Researcher: A methionine sits among charged and polar neighbours on a helix of our target, a RidA family protein from a Nitrososphaeria archaeon. The binder is a 69-residue miniprotein.

Target sequence: MVRFMTELRRHFSPSFGRRPYVSHATIVGDLVFVCGMGPNDLDADVEIQTEQTIMNIKTILEEVGSSLSKVAKVVVYLKDVSDYERMNNVYSKYFTDNPPARTCVQSTSPLHYLGQRVEMDVIAVIDRGSREKEVKHI

Starting binder: MKELKDGPYEAVFEKKPSDRYAVFKLYKVVGDESYPVQYFVAIKENGKYRARVLGEIIYLDDNGNFVDA

Predicted complex (target, then binder):
């Protein structure tokens, strides 16, 4: 009997800078785990930073055959919880139908560069066509 | 088409979530083919969109054409 094997794949995005100790995403079975992503413009307000963060996640997801519509879980990290409603005003434009599970926390930690107001990580399902054929034999 | 650090690129308008900024998709051009690179957010500024892309500042008109600063 041929058993399915759960492979762990590591994705390093050609679109973003590489860190030696972080993959941009990992794929385990049908699940994609995207690293913490932030904005591009640290001087921008939280709405623009949120837009940039979500678009950077979208780039990673599409590189691995997923999409924003296949996101199952989001963790939002805010520098200041007072930005919650402003972040949501942008977030809700992307996660409105069949929204993912979400955790939102205030973070005082140094994962935030000076001026960074938001960061997100996500878990999504992979858009792989036929999973049985991909897993069966390479 | 805009020449950046490692060759020519195109930008394609994706959406305008607000009057303050728009979303574009960046493609690298290699010969007759285009390959997706990333989405980027460009901020509306003095009638043009401004963005930082691949370490460079670029400007776009409302149609996604690269323009001068």
């Amino acid at each position: 009997m041929v058993r399915f094997m759960t492979e762990l794949r590591r994705h390093f995005s050609p679109s973003f800078g590489r860190r030696p100790y972080v993959s941009h995403a990992t794929i385990v079975g049908d699940l994609v785990f995207v690293c913490g992503m932030g904005p591009n413009d640290l001087d921008a307000d939280v709405e623009i930073q949120t837009e940039q963060t979500i678009m950077n996640i979208k780039t990673i997801l599409e590189e691995v055959g997923s999409s924003l519509s296949k996101v199952a879980k989001v963790v939002v990290y805010l520098k200041d919880v007072s930005d919650y409603e402003r972040m949501n005003n942008v977030y809700s434009k992307y996660f409105t139908d069949n929204p993912p599970a979400r955790t939102c926390v205030q973070s005082t930690s140094p994962l935030h560069y000076l001026g960074q107001r938001v960061e997100m990580d996500v878990i999504a399902v992979i858009d792989r066509g036929s999973r049985e054929k991909e897993v069966k034999h390479i | 088409m805009k020449e950046l650090k490692d060759g020519p690129y195109e930008a394609v308008f994706e959406k305008k979530p607000s009057d303050r900024y728009a979303v574009f998709k960046l493609y690298k051009v290699v010969g007759d083919e285009s390959y997706p690179v990333q989405y980027f957010v460009a901020i509306k500024e003095n009638g043009k969109y401004r963005a930082r892309v691949l370490g460079e500042i670029i400007y776009l008109d409302d149609n996604g054409n690269f323009v001068d600063a």

Modeller: Every structure and binding outcome here is a computed prediction, with no laboratory measurement behind it. Each mutant is compared with the parent, the best binder so far, and mutations always refer to the binder.

Researcher: Take Y21L+V41T, on the binder's third and fourth strands. Y21 lies against target I48 and E51, hydrogen-bonding to the latter, and V41 touches target E51 and Q52.

Modeller: The pair is predicted to weaken binding greatly, leaving no reliable pose. Leucine cannot make tyrosine's hydrogen bond, and threonine puts a hydroxyl where a methyl sat. Either could matter.

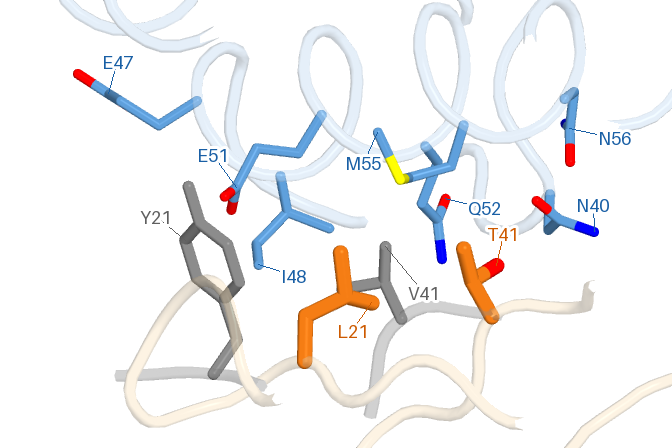
Y21L+V41T near target I48, E51 and Q52, with old side chains gray, new ones orange and target residues blue. Each close-up shows one of several predicted models, with close polar atoms joined by dashes; the description keeps to bonds found in a majority of the models.

Researcher: What about K15M+V37E+Y39N? Loop residue K15 touches target Y94, and V37's backbone bonds to target S15. Y39, on strand four, spans target M55, K58, T59 and E62, hydrogen-bonding to T59 through its backbone and also to E62.

Modeller: It ranks far worse, and its placement is uncertain. Asparagine is probably too small to cover that stretch of helix, though the other mutations may contribute.

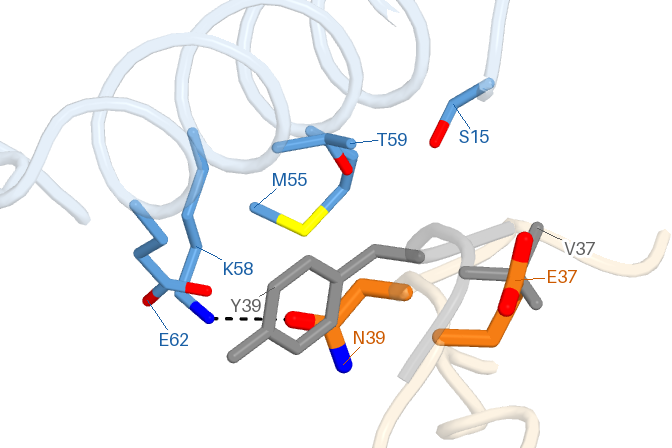
Y39N and V37E near target S15, M55, K58, T59 and E62.

Researcher: And Y21F+Q38R+Y39G? Between them the tyrosines cover target I48 through E62, while Q38 touches target T59 and bonds to the backbone of target S15.

Modeller: The modelled interaction gets much weaker, with no dependable docking. Losing Y21's hydroxyl and Y39's whole side chain could explain that, so we learn little about the arginine.

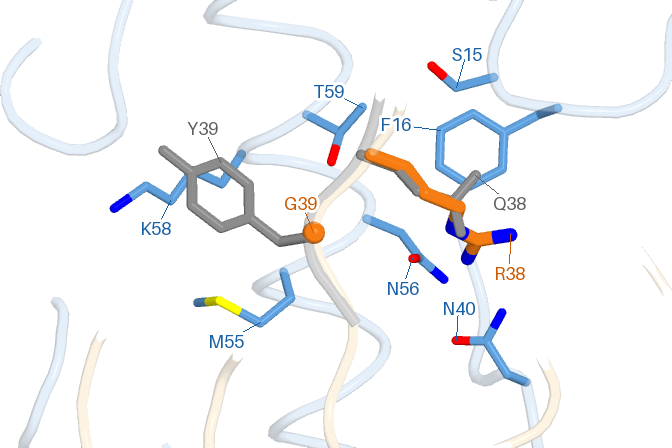
Y39G and Q38R, laid onto the parent's pose, near target S15, F16, M55 and T59.

Researcher: K15G+Y21F+Q38E alters the contacts with target Y94, E51 and S15, respectively. How does it fare?

Modeller: It ranks worse, without a trustworthy pose. Phenylalanine keeps the ring but cannot hydrogen-bond to target E51. Glycine may also loosen the loop, and glutamate brings negative charge toward an already acidic face.

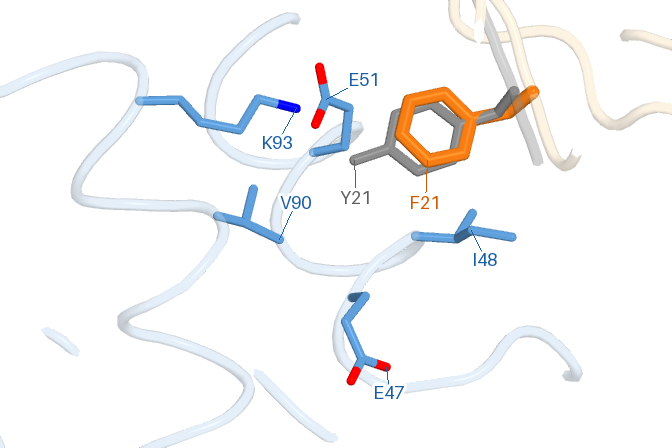
Y21F near target E47, I48 and E51.

Researcher: Consider V23I+K44P+G64A. V23, on strand three, rests against target E51 and M55; the other two make no lasting contact.

Modeller: These are predicted to impair binding. I23 keeps the same partners, but binder P17 leaves target E51, and binder K25 loses its salt bridge to target E62. Proline might distort strand four, an untested explanation.

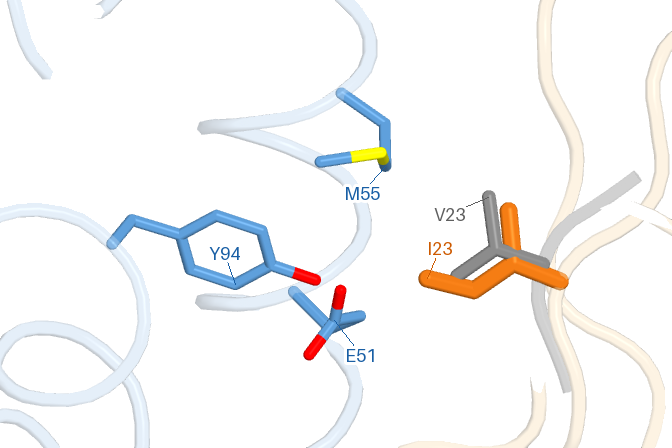
V23I near target E51, M55 and Y94.

Researcher: In F13L+K15E+Y27K+L54K, only K15 starts with a steady partner, target Y94. What happens?

Modeller: The modelled interaction gets weaker. E15 hydrogen-bonds to target Y94 but sits near the like charge of target E51, and K54 grazes target P14. Binder P17 and K25 lose their contacts, and Q38 its bond to target S15. Repulsion is one possibility; another is that replacing three bulky hydrophobic residues unsettles the binder.

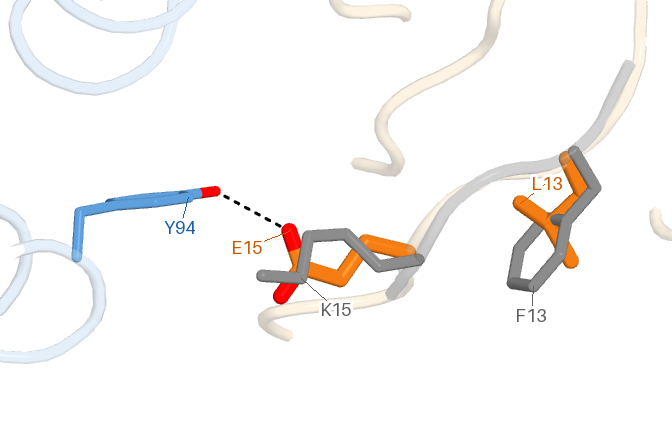
K15E and F13L, with target Y94.

Researcher: What does Y21R+V41Y do to the pair that meets target I48, E51 and Q52?

Modeller: It is predicted to weaken binding severely, and no convincing pose emerges. Arginine could in principle pair with target E51, but it lacks tyrosine's ring, and a tyrosine may be too big for valine's space.

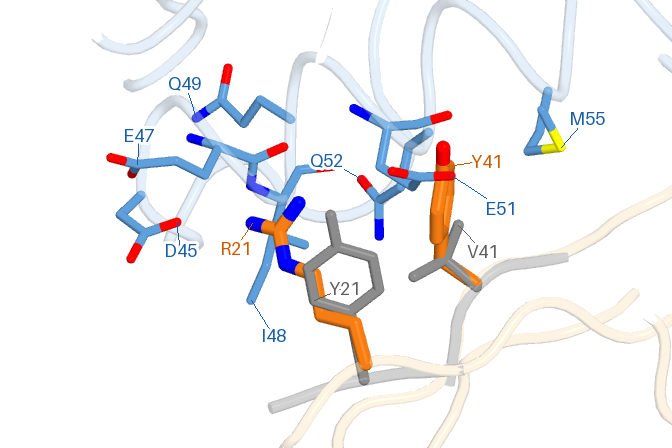
V41Y and Y21R, laid onto the parent's pose, near target I48, E51 and Q52.

Researcher: Now R20K+V23S+I43Y. Loop residue R20 forms a salt bridge with target D45 and touches I48. V23 meets target E51 and M55, and I43, on strand four, meets target I48.

Modeller: This ranks far worse, with no settled binding mode. Lysine preserves the charge, but serine gives up nonpolar surface beside the methionine, and tyrosine may crowd target I48.

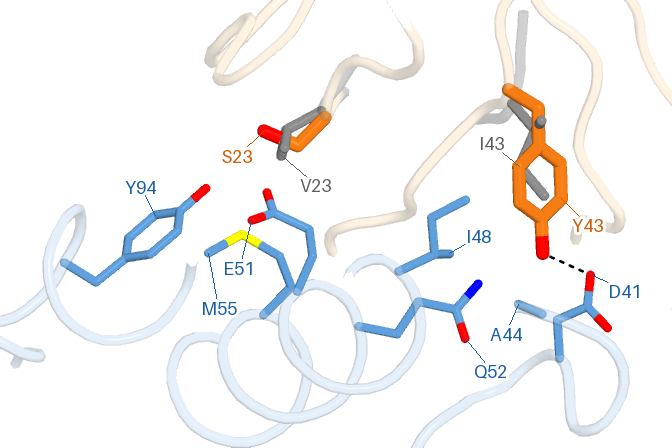
I43Y and V23S near target D41, I48, E51 and M55.

Researcher: And K15L+I43Y, where the old residues touch target Y94 and I48?

Modeller: The modelled interaction becomes far weaker and the pose is unresolved. Both mutants containing I43Y fare badly, which suggests limited room there, although neither tests it alone.

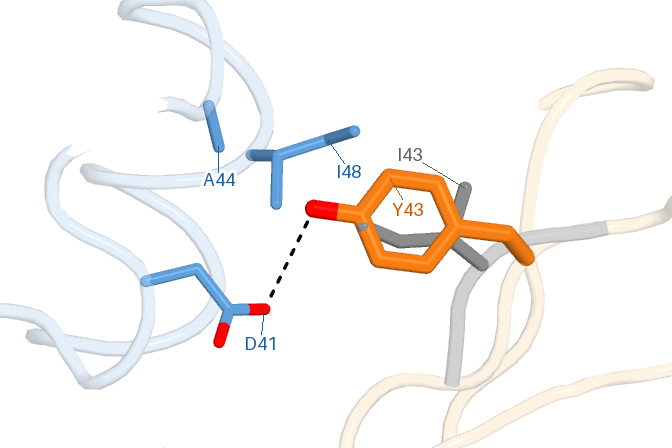
I43Y near target D41, A44 and I48.

Researcher: How about V23I+Q38R? V23 lies against target E51 and M55, and Q38 against target T59, with its bond to S15's backbone.

Modeller: This is predicted to strengthen binding, and it becomes the parent. I23 retains its partners, while R38 reaches target F16, still touches T59 and hydrogen-bonds to N56. Binder P17 loses contact with target E51. Arginine's length plausibly lets it join the target's loop and helix, but isoleucine's extra carbon may help too.

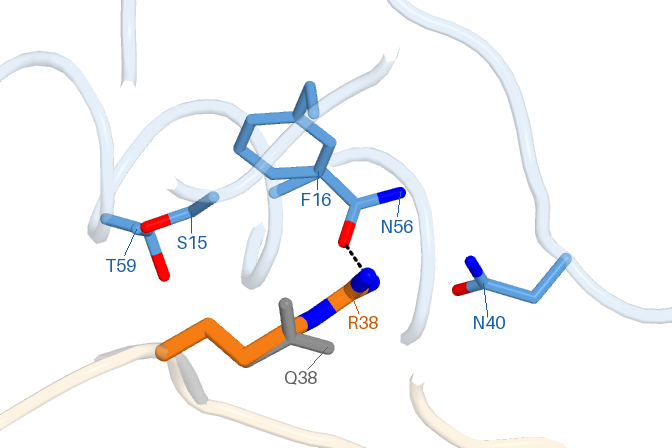
Q38R near target S15, F16, N56 and T59.

Researcher: From that parent, take Y21H+V41G. Y21 still meets target I48 and E51, and V41 touches target E51, Q52 and now M55.

Modeller: Binding is predicted to weaken sharply, with no credible pose. Histidine is shorter than tyrosine, and glycine probably leaves a gap against the helix while making the strand floppier.

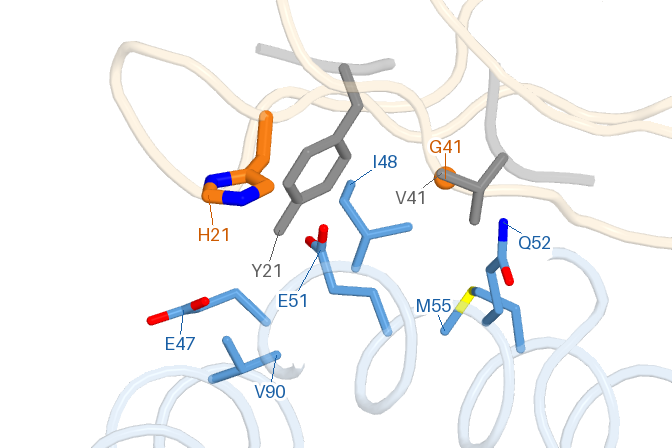
Y21H+V41G near target I48, E51, Q52 and M55.

Researcher: What of Y21M+V37F+R38H+I43V? Y21 and I43 share target I48, Y21 bonds to target E51, V37 to target S15, and R38 to target N56.

Modeller: It ranks far worse. M21 and V43 keep their packing partners, F37 keeps its backbone bond and packs against target P14 and S15, and H38 touches target S15, F16 and T59. Binder P17 regains target E51. However, the hydrogen bonds to target E51 and N56 disappear, suggesting that packing alone does not replace them.

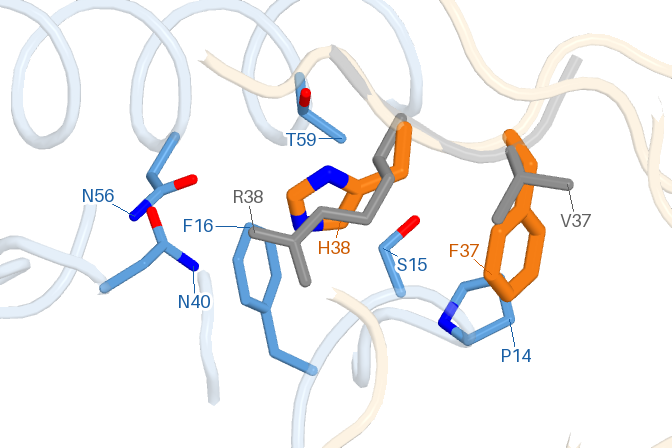
R38H and V37F near target P14, S15, F16, N56 and T59.

Researcher: In E10I+S34A+Y35W+G64A, none of the old residues has a steady target contact. S34 and Y35 lie on strand four.

Modeller: The modelled interaction gets stronger, and all four carry forward. A34 forms a backbone-to-backbone hydrogen bond with target K136, and W35 rests on target V135. Binder V12 and Y27 also meet target K136, and binder K25 pairs with target E134. I10 and A64 remain out of contact. Engaging the target's C-terminal tail probably explains the gain, though no single mutation can be credited.

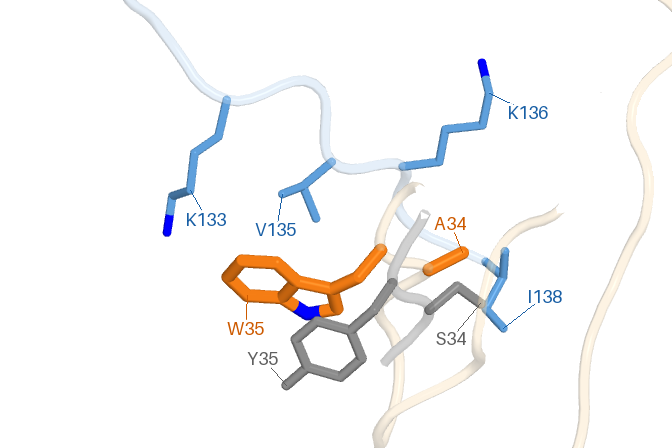
S34A and Y35W near target V135, K136 and I138.

Researcher: And K15E+S18K+W35Y? K15 now only brushes target K93 and Y94, loop residue S18 has no regular partner, and W35 touches target V135.

Modeller: It ranks better and becomes the parent. E15 forms a salt bridge with target K93, and binder E14 gains one with target K58. The restored Y35 still touches target V135. Those charge pairs may outweigh K18's closeness to the like-charged target K93 and the loss of binder K25's bridge to target E62. K15E lay near a target acid in the earlier mutant, so its value probably depends on context.

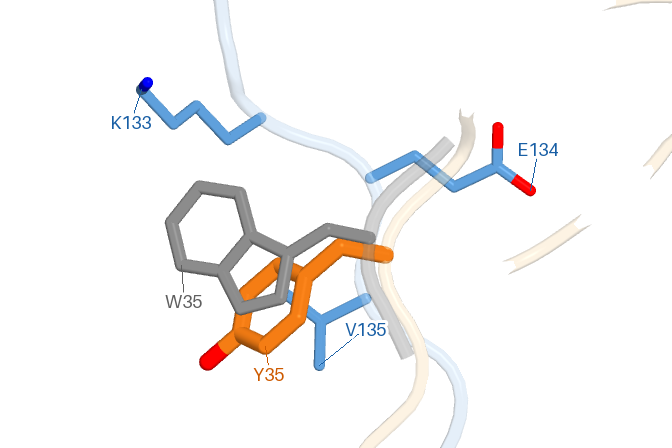
W35Y near target K133, E134 and V135.

Researcher: Consider E15N+Y21E+Y39F, at the residues that bond to target K93, E51 and E62, respectively.

Modeller: They are predicted to impair binding heavily, and the docking becomes uncertain. Asparagine cannot form the salt bridge, phenylalanine lacks the hydroxyl, and E21 would face the negative charge of target E51. All three could contribute.

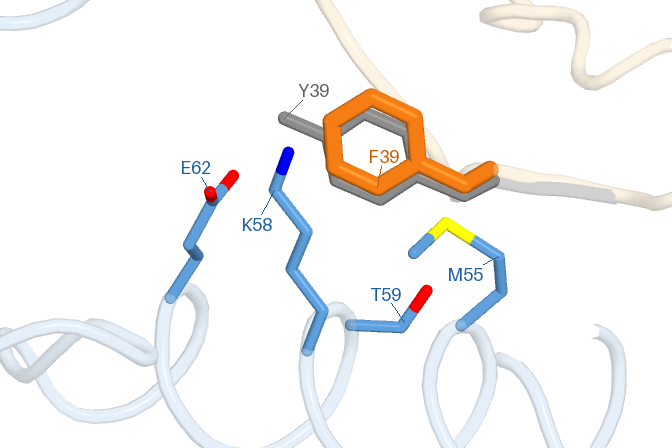
Y39F, laid onto the parent's pose, near target M55, K58, T59 and E62.

Researcher: What about E33A+R38Y? E33, on strand four, touches target V135 and H137. R38 lies against target S15, F16 and T59, bonding to N56 and S15's backbone.

Modeller: The modelled interaction gets much weaker. A33 only skims the tail, and Y38 touches target S15 and T59 but loses F16 and the hydrogen bonds. Binder V41 also leaves target M55, and binder I43 leaves target D41. A rigid ring seems a poor substitute for arginine's flexible reach, though alanine may share the responsibility.

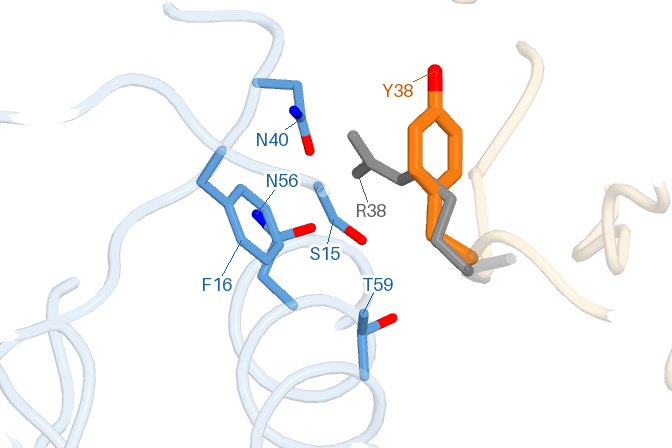
R38Y near target S15, F16, N56 and T59.

Researcher: Take E15F+I23Y+D32S+V37K. E15 pairs with target K93, and I23 meets target E51 and M55. Loop residue D32 and V37 bond through their backbones to target I138 and S15.

Modeller: This mutant ranks far worse and has no dependable pose. Backbone bonds can survive a side-chain swap, so the likelier causes are the missing charge at 15 and excess bulk at 23.

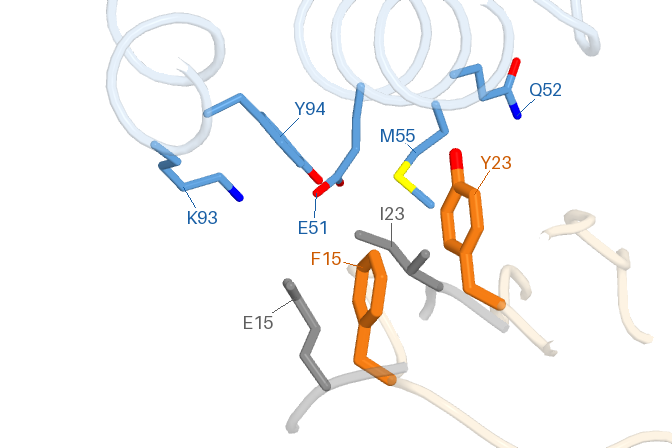
I23Y and E15F near target E51, M55, K93 and Y94.

Researcher: And R20G+E33R+R38A? R20 pairs with target D45, E33 touches target V135 and H137, and R38 spans target S15, F16, N56 and T59.

Modeller: Binding is predicted to weaken greatly, with no clear placement. Neither glycine nor alanine can reproduce an arginine's contacts, and R33 might be repelled by the tail's lysines.

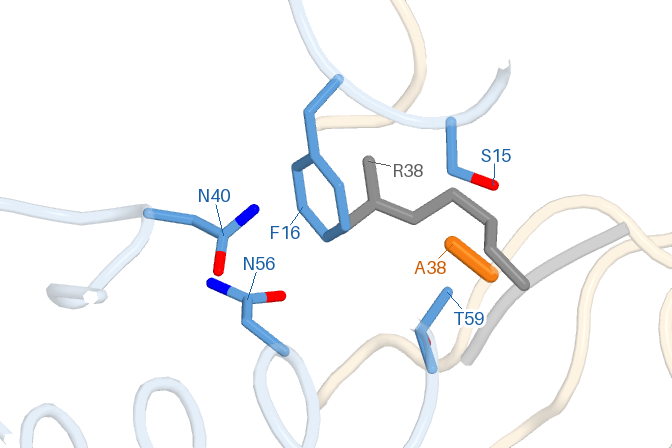
R38A near target S15, F16, N56 and T59.

Researcher: How does Y27E+Y35F+Y39N fare? Y27, on strand three, hydrogen-bonds to target E134 and lies against it and K136. Y35 touches target V135, and Y39 covers target M55, K58, T59 and E62.

Modeller: It ranks far worse, without a reliable pose. E27 would face the acidic target E134, and N39 gives up the ring against the helix. Both seem more disruptive than removing Y35's hydroxyl.

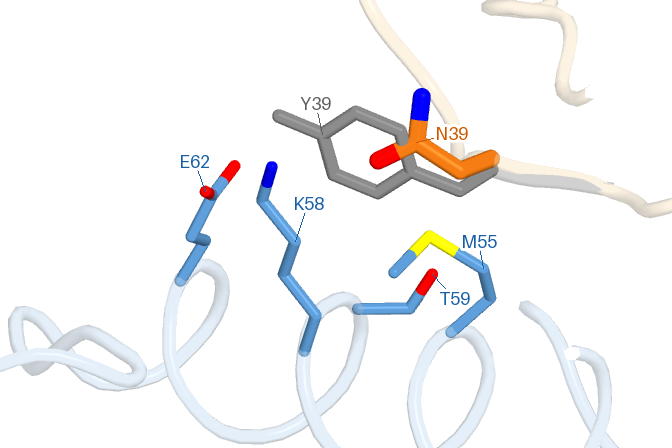
Y39N, laid onto the parent's pose, near target M55, K58, T59 and E62.

Researcher: Which design comes out best overall?

Modeller: The one carrying E10I+K15E+S18K+V23I+S34A+Q38R+G64A. It ranks far better than the start, and its interface is predicted with confidence.

Final binder: MKELKDGPYIAVFEEKPKDRYAIFKLYKVVGDEAYPVRYFVAIKENGKYRARVLGEIIYLDDNANFVDA

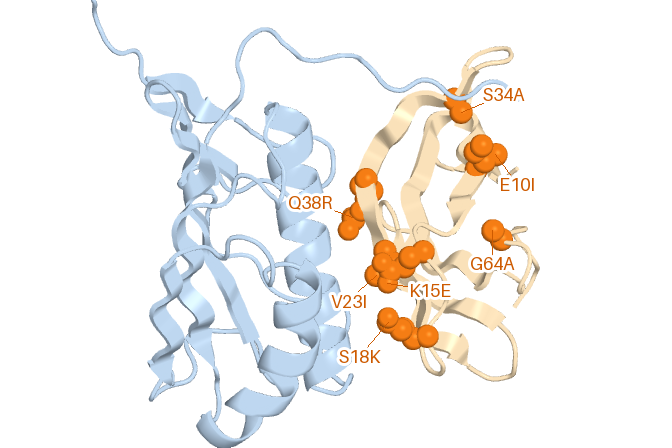
The whole final complex, with the target pale blue, the binder pale orange and side chains that differ from the start as orange spheres.

Researcher: So what does this target want from a binder?

Modeller: The predictions favor a sheet laid against the helix around target M55. Binder positions 21 and 39 suit tyrosines, whose rings pack while they hydrogen-bond to target E51 and E62. Positions 23, 41 and 43 suit compact, branched hydrophobic residues, and 38 suits an arginine reaching target F16 and N56.

At the edges, the predictions favor complementary charges: binder R20 with target D45, E14 with K58, E15 with K93 and K25 with E134. They also favor holding the target's tail through backbone bonds from binder 32 and 34 and packing from Y27, E33 and Y35.

Avoid replacing the central tyrosines or R38, putting aromatic or tiny residues in the compact positions, or facing target glutamates with acids. Since every mutant combines several mutations, these preferences are inferred from patterns, and none is established for a single residue.